Engineer: The target is a putative pre-16S rRNA nuclease from Peptostreptococcaceae, possibly one domain of it.

Target sequence: MMEKRILALDVGDRRIGMAMSDLLGWTPQPLYTIHRTKDEEDLGKIVEVIKQYDIGTIVCGLPKNMDGTVGFQGEKTMQFVEQLQQLIPPEIKVVFQDERLSTKSAKQVMHTSGVKKKNKKNMIDTIAAVFILETYLMKK

Starting minibinder: PTLLERLEANYRRVRREMARILRRAQEAADSDAPEEEEDRVMGQLLAIYDEFLRAALAVRLARQ

Predicted structure:
């Protein structure tokens, strides 16, 4: 029986990294990074991905403080994912992965080497999403 | 130890290293670190990322 794909999300303040399992559930495949604007627009893009790829499970990284507690960033992530859950069919599973893989809550910093630096941040976000997904797949 | 046990132990070790290096890369990117430091950490991240994917695949193949 063919399993539906798994979508991994790395929800940050400015970007959401995405990765998806292949059709066999063996290897994660990077998708792309959403450059956040408004929650409604961000959620809409994720819903489109869920429909386009027939996603059955969403794995979201849950950032924690250095002491292991869920802090301000983790609460923001949970609130965002809660909104997503209201927009998708209830049979789609949502799982939080409790490793710290999202962007930290440090003060946003404007940078002057935009193209090269922006590409690095996007790559890091995508790798973070793949890491979340691979960790989840290994547990199955 | 069995082959599978060795591969799983290696995967867990590499996964921990991956998590640590990924955090450093995110911190460097967010803190506007010098370009040389960012490039070094990115190189480390790409290397451990490749090792992580291979370690994970090895475990999956051994489990079949």
């Amino acid at each position: 029986m063919m399993e539906k794909r798994i979508l991994a999300l790395d929800v940050g303040d400015r970007r959401i990294g995405m990765a998806m399992s292949d059709l066999l559930g063996w290897t994660p495949q990077p998708l792309y990074t959403i450059h956040r604007t408004k929650d409604e627009e961000d959620l809409g893009k994720i819903v489109e991905v869920i429909k386009q790829y027939d996603i059955g499970t969403i794995v979201c990284g849950l950032p924690k403080n250095m002491d292991g507690t869920v802090g301000f960033q983790g609460e923001k992530t949970m609130q965002f994912v809660e909104q997503l859950q209201q927009l998708i069919p209830p049979e789609i599973k949502v799982v939080f992965q409790d490793e710290r893989l999202s962007t930290k809550s440090a003060k946003q910093v404007m940078h002057t080497s935009g193209v090269k630096k922006k590409n690095k941040k996007n790559m890091i976000d995508t790798i973070a999403a793949v890491f979340i997904l691979e960790t989840y797949l290994m547990k199955k | 130890p069995t082959l599978l046990e060795r591969l799983e132990a290696n995967y867990r070790r590499v996964r921990r290293e991956m998590a640590r290096i990924l955090r450093r890369a995110q911190e460097a990117a967010d803190s506007d670190a010098p370009e040389e430091e960012e490039d070094r950490v990115m190189g480390q991240l790409l290397a451990i990322y490749d090792e992580f994917l291979r370690a994970a695949l090895a475990v999956r193949l051994a489990r079949q």

Analyst: Every structure and binding effect discussed here is computed, not measured.

Engineer: The first step swaps A25I and L45W in the binder. What happens?

Analyst: Predicted affinity is lower. In the starting design, A25 on the binder's first helix rests against target I124, and L45 on its second helix meets target I127. Both swaps add bulk and may crowd that hydrophobic surface, but the variant has no reliable pose to check. The starting design remains the running best.

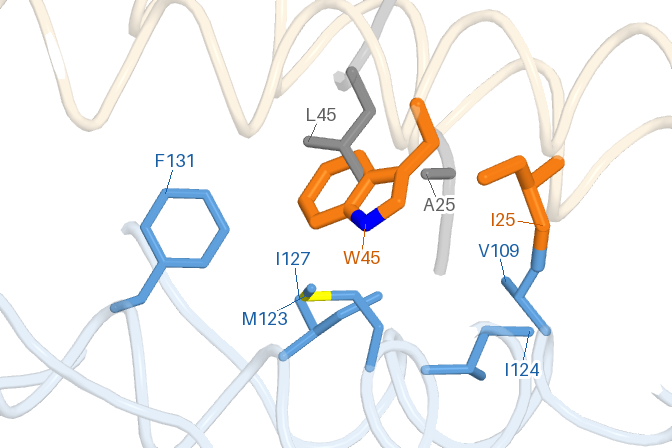
L45W and A25I near target I124 and I127, with old side chains in gray, new ones in orange and target residues in blue. Dashes in these pictures mark polar contacts in a single prediction; the discussion ignores those that don't recur across predictions.

Engineer: What about L22R with D32K?

Analyst: Predicted affinity is much lower, so both are dropped. Binder L22, in the first helix, lies against target A128 and F131, while D32 sits in a loop with no lasting target contact. The variant's placement is uncertain. I suspect the cost of putting a charge on a nonpolar patch, though the swaps aren't separated.

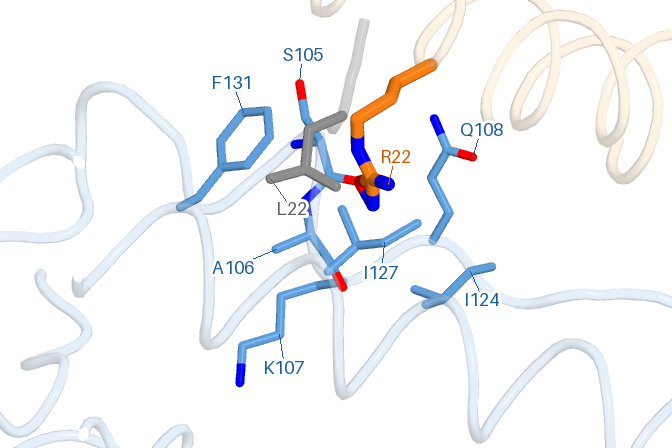
L22R with target I124, I127 and F131.

Engineer: And A25S together with L45E?

Analyst: That pair leaves predicted affinity far lower, with no dependable pose. Polar and charged groups replace the binder's contacts with target I124 and I127, and isoleucine side chains offer nothing to repay the water those groups would shed. With both a bulkier pair and a polar pair scoring below them, alanine and leucine stay.

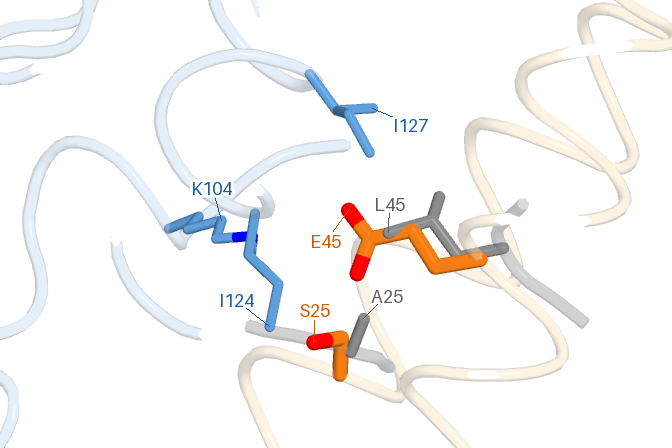
L45E and A25S beside target I124 and I127.

Engineer: How does M42F do alone?

Analyst: Predicted affinity is about the same. Methionine, on the binder's second helix, touches target K120 and I124. Phenylalanine keeps both and adds target M123, while the pose shifts and binder L45 reaches target I124. The ring appears to fit, but the extra contacts bring no clear benefit, and the running best keeps methionine.

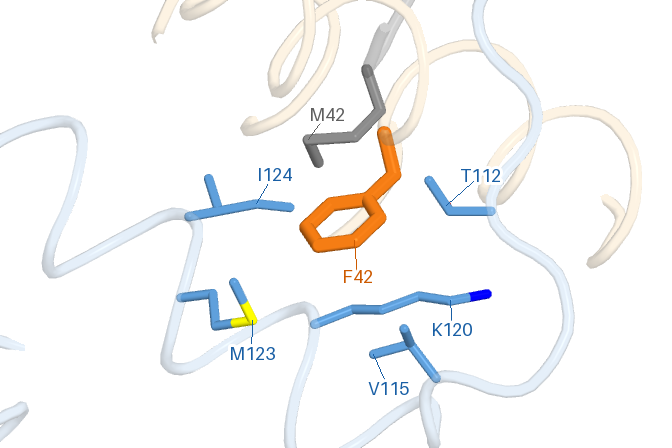
M42F with target K120, M123 and I124.

Engineer: Suppose A19I, L22W, D32N and R63I go in together.

Analyst: The combination has lower predicted affinity and is set aside. Binder A19 and L22 both contact target F131, and binder R63 hydrogen-bonds to the backbone of target M138, which an isoleucine side chain cannot do. Crowding near target F131 is another possibility. With four swaps and no trustworthy pose, the cause stays open.

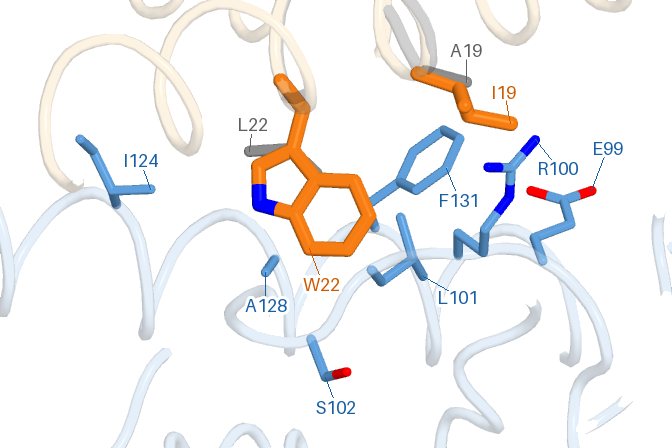
L22W and A19I, laid onto the earlier design's pose, near target L101, A128 and F131.

Engineer: What does Y11H do?

Analyst: It makes predicted affinity lower. Y11, on the binder's first helix, leans on target M138. Histidine is smaller and more polar, so it may cover the methionine less well, although the variant can't be placed with confidence. Tyrosine stays.

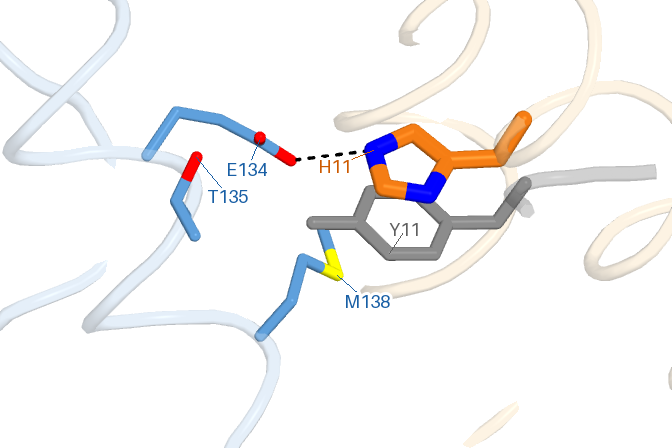
Y11H near target E134, T135 and M138.

Engineer: Where do L22F and L53Q take us?

Analyst: To higher predicted affinity, and this becomes the running best. Binder L22 contacts target A128 and F131, whereas F22 spans target L101, I124, I127 and A128, bridging a loop and a helix. On the binder's second helix, L53 only grazes target P28 and V130, but Q53 hydrogen-bonds to the backbone of target P28.

Other contacts rearrange too. Binder R15 gains a salt bridge to target E99 and a hydrogen bond to target T135, and the backbone of binder A28 bonds to target K117. Binder M18 and A19 lose target F131, and binder A25 loses target I124. The broad ring plausibly seats the first helix better, but neither swap can claim the gain alone.

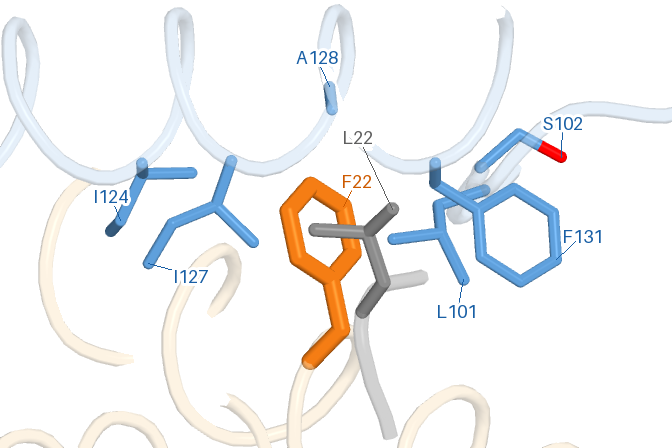
L22F among target L101, I124, I127 and A128.

Engineer: With that in place, what about E38Y?

Analyst: Predicted affinity is essentially unchanged. E38, on the binder's second helix, forms salt bridges with target K117 and K120, while tyrosine merely lies against target K120. Exposed salt bridges compete with water and may be worth little here, or the ring's packing may compensate. The running best retains glutamate.

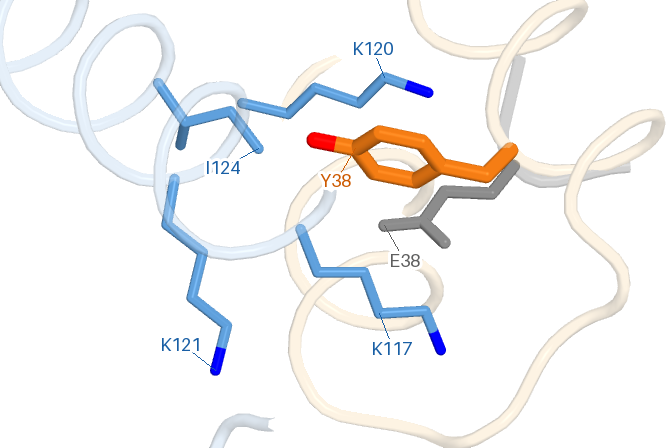
E38Y near target K117 and K120.

Engineer: How do M18F and F52Y fare?

Analyst: Predicted affinity is higher, and both carry forward. On the binder's first helix, M18 just brushes target L101 and I127, while F18 sits against both and target F131. Across on the second helix, Y52 preserves phenylalanine's contacts with target F131 and E134 and adds a hydrogen bond to that glutamate.

Fuller hydrophobic packing and a well-placed hydroxyl could each help. The gain comes even though binder A29 loses target K121 and binder R60 loses its salt bridge to target E134.

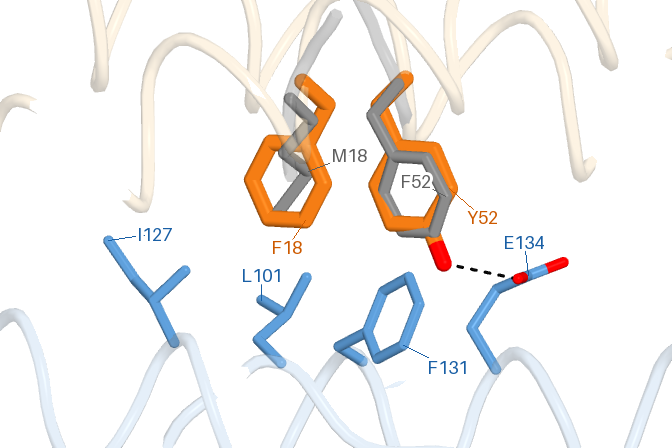
F52Y and M18F with target L101, I127, F131 and E134.

Engineer: What follows from F22M?

Analyst: Far lower predicted affinity, so F22 stays. Its ring contacts target L101, I124, I127 and A128, and with methionine no convincing pose emerges. This single swap shows that hydrophobicity alone falls short in the model. The site probably needs the breadth and rigidity of phenylalanine.

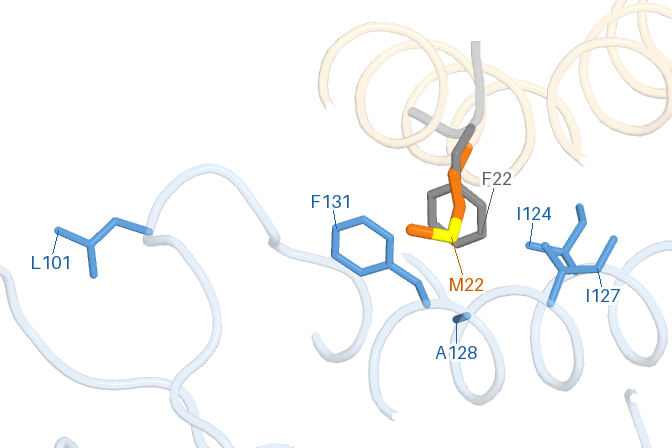
F22M near target L101, I124, I127 and A128.

Engineer: And D39N?

Analyst: There is little change in predicted affinity. D39, on the binder's second helix, forms salt bridges with target K116 and K120. Asparagine has a similar shape without the charge and makes a hydrogen bond to target K120. As at binder position 38, the charge seems individually dispensable. The running best keeps aspartate.

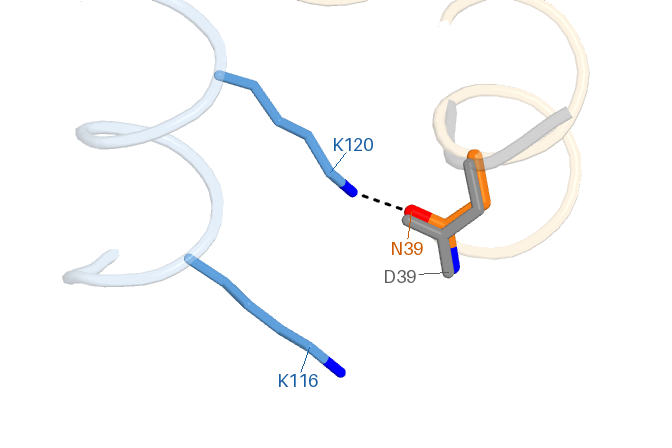
D39N beside target K116 and K120.

Engineer: What comes of R15Y plus F18W?

Analyst: Predicted affinity ends up much lower, and neither is kept. Binder R15 pairs with target E99, lies along target F131 and hydrogen-bonds to target T135. Tyrosine cannot supply that salt bridge, and tryptophan may be too large for binder F18's place among target L101, I127 and F131. The pose is too uncertain to tell which matters more.

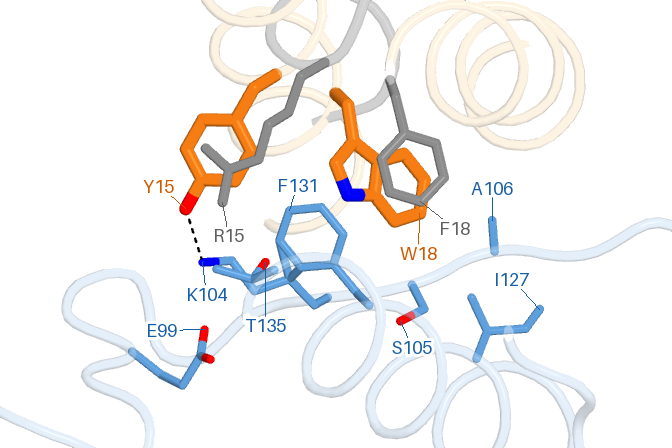
R15Y and F18W near target E99, I127, F131 and T135.

Engineer: How about Y11A and R60W?

Analyst: Here predicted affinity is far lower, so the running best stands. Binder Y11 by now hydrogen-bonds to target E134 as well as touching M138, and alanine has neither the hydroxyl nor the reach. R60, late in the binder's second helix, bonds to the backbone of target G25 and W26 and rests on target W26, L137 and M138. Tryptophan is unlikely to reproduce that network. Either loss could contribute, and there is no reliable pose to consult.

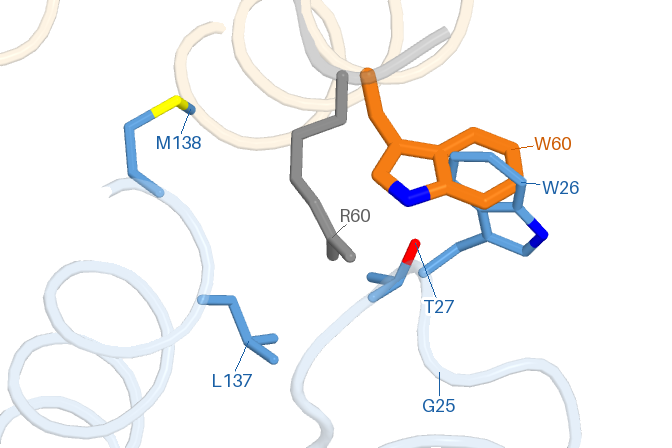
R60W, laid onto the earlier design's pose, near target G25, W26, L137 and M138.

Engineer: What is the effect of A28F with E38Q?

Analyst: Lower predicted affinity, and both are left behind. Position 28, in the binder's first helix, hardly touches target K117 as either alanine or phenylalanine. Binder Q38 stays against target K120 but gives up both lysine salt bridges, while binder R60 regains its bridge to target E134. E38Y loses the same bridges with no clear predicted cost, so the contacts don't readily explain this drop.

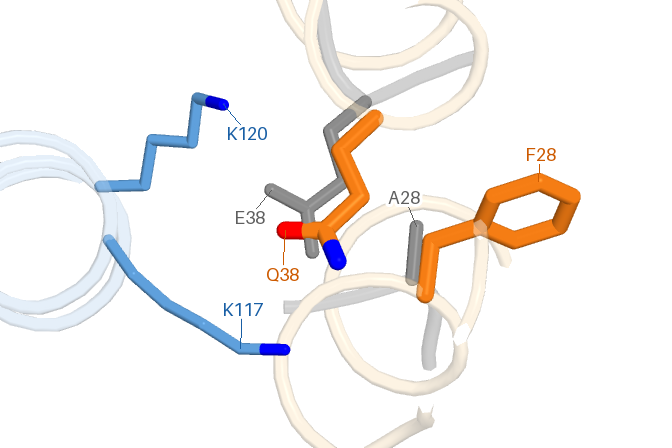
E38Q and A28F near target K117 and K120.

Engineer: What about the binder swap Q26D?

Analyst: Predicted affinity is higher, making this the running best. Glutamine, on the binder's first helix, only skims target S102, T103 and I124. Aspartate settles against target T103, while binder M42 loses a contact with target M123. That small change hardly explains the gain, but a negative charge may suit a neighborhood that includes target K104 and K121.

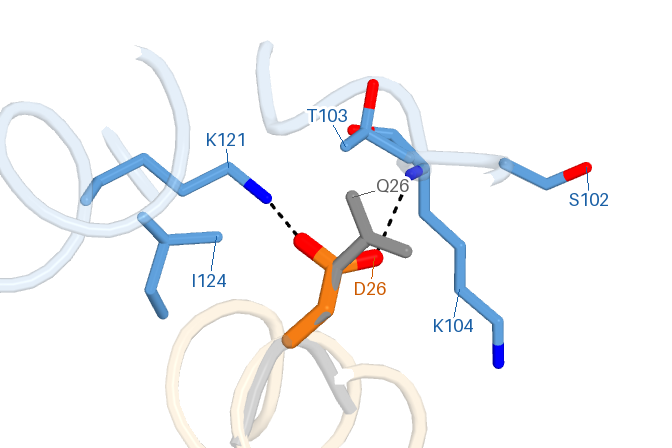
Q26D with target T103, K104, K121 and I124.

Engineer: And F22L combined with R60Y?

Analyst: They leave predicted affinity much lower, with no credible pose, and are discarded. Binder F22 now touches target T103 as well as L101, I124, I127 and A128, and leucine probably covers less of that patch. Tyrosine at binder position 60 lacks arginine's multiple donors for the backbone of target G25 and W26. Both are plausible causes.

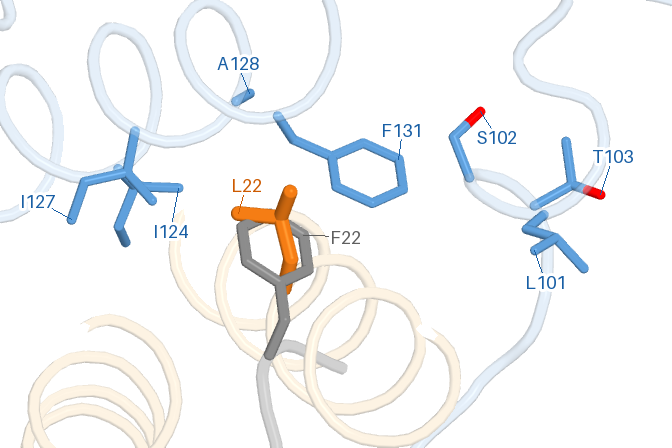
F22L near target L101, T103, I124, I127 and A128.

Engineer: What does R60E do by itself?

Analyst: Predicted affinity is far lower, which shows that this position matters on its own. Glutamate cannot donate hydrogen bonds to the backbone of target G25 and W26, and it may repel target E134. Its pose is unresolved, but the loss of arginine's reach and donors would also fit the tryptophan and tyrosine variants. R60 stays.

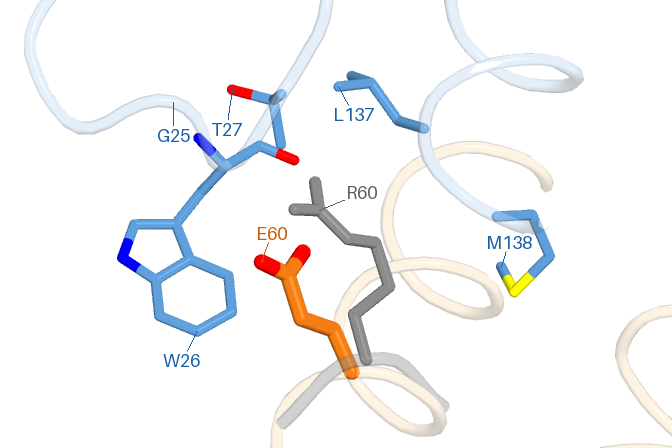
R60E, laid onto the earlier design's pose, near target G25, W26, L137 and M138.

Engineer: How do A19V, M42F, Q53V and Q64W do together?

Analyst: The set gives higher predicted affinity, and all four are kept. Binder A19 barely reaches target L101, whereas V19 contacts both L101 and F131. Binder F42 adds target M123 to K120 and I124. Binder V53 trades glutamine's bond to the backbone of target P28 for packing against target T27. At the binder's tip, W64 lies on target W26, as glutamine does, but offers a larger surface.

Elsewhere, binder D30 gains target K107, binder E38 loses its salt bridge to target K120, and binder L46 loses target M123. Added nonpolar contact may explain the gain, but no single swap earns the credit, and M42F alone is neutral in the starting design.

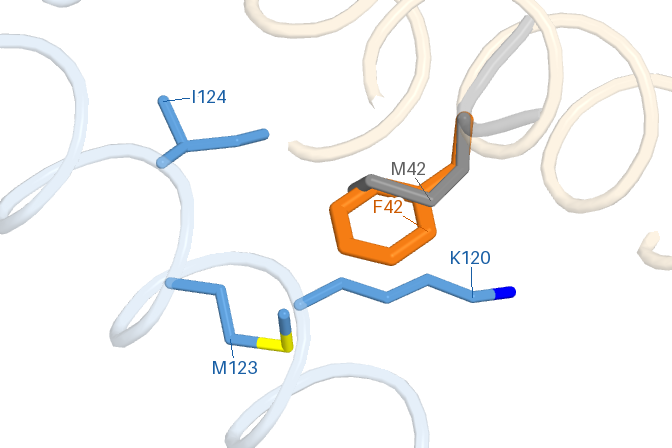
M42F against target K120, M123 and I124.

Engineer: Which design is best overall?

Analyst: That one, with far higher predicted affinity than the start and a confidently modelled interface. It carries M18F, A19V, L22F, Q26D, M42F, F52Y, L53V and Q64W.

Final sequence: PTLLERLEANYRRVRREFVRIFRRADEAADSDAPEEEEDRVFGQLLAIYDEYVRAALAVRLARW

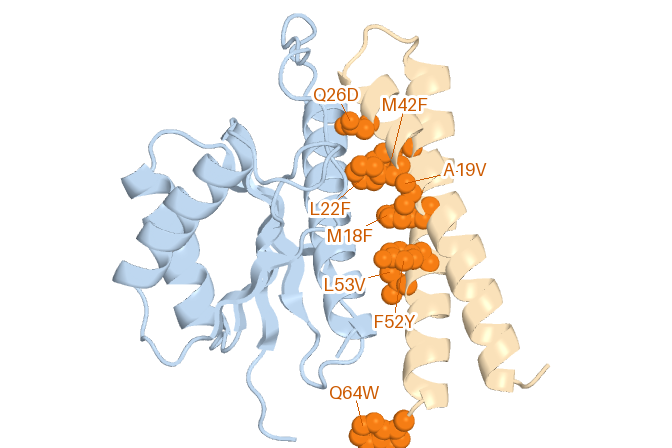
The final complex, with the target in pale blue, the binder in pale orange and side chains that differ from the start as orange spheres.

Engineer: So what does this target want from a binder?

Analyst: The predictions favor a close hydrophobic fit over target L101, I124, I127, A128 and F131. Phenylalanine at binder position 22 is the best-supported choice there, accompanied by F18, V19 and L45. Toward the other end, they favor binder R60 bonding to the backbone of target G25 and W26, and binder Y11 and Y52 offering hydroxyls to target E134. Binder R15 adds a salt bridge to target E99, though it is never varied alone.

Near the target's lysines, the predictions favor aspartate at binder position 26, which pairs with target K121 in the final model. Binder positions 38 and 39 each tolerate a neutral replacement.

They disfavor methionine at binder position 22, histidine at 11 and glutamate at 60. On the weaker evidence of combined swaps, they also argue against charges on the hydrophobic patch, tryptophan at binder positions 18, 22 or 45, and aromatic replacements for binder R60.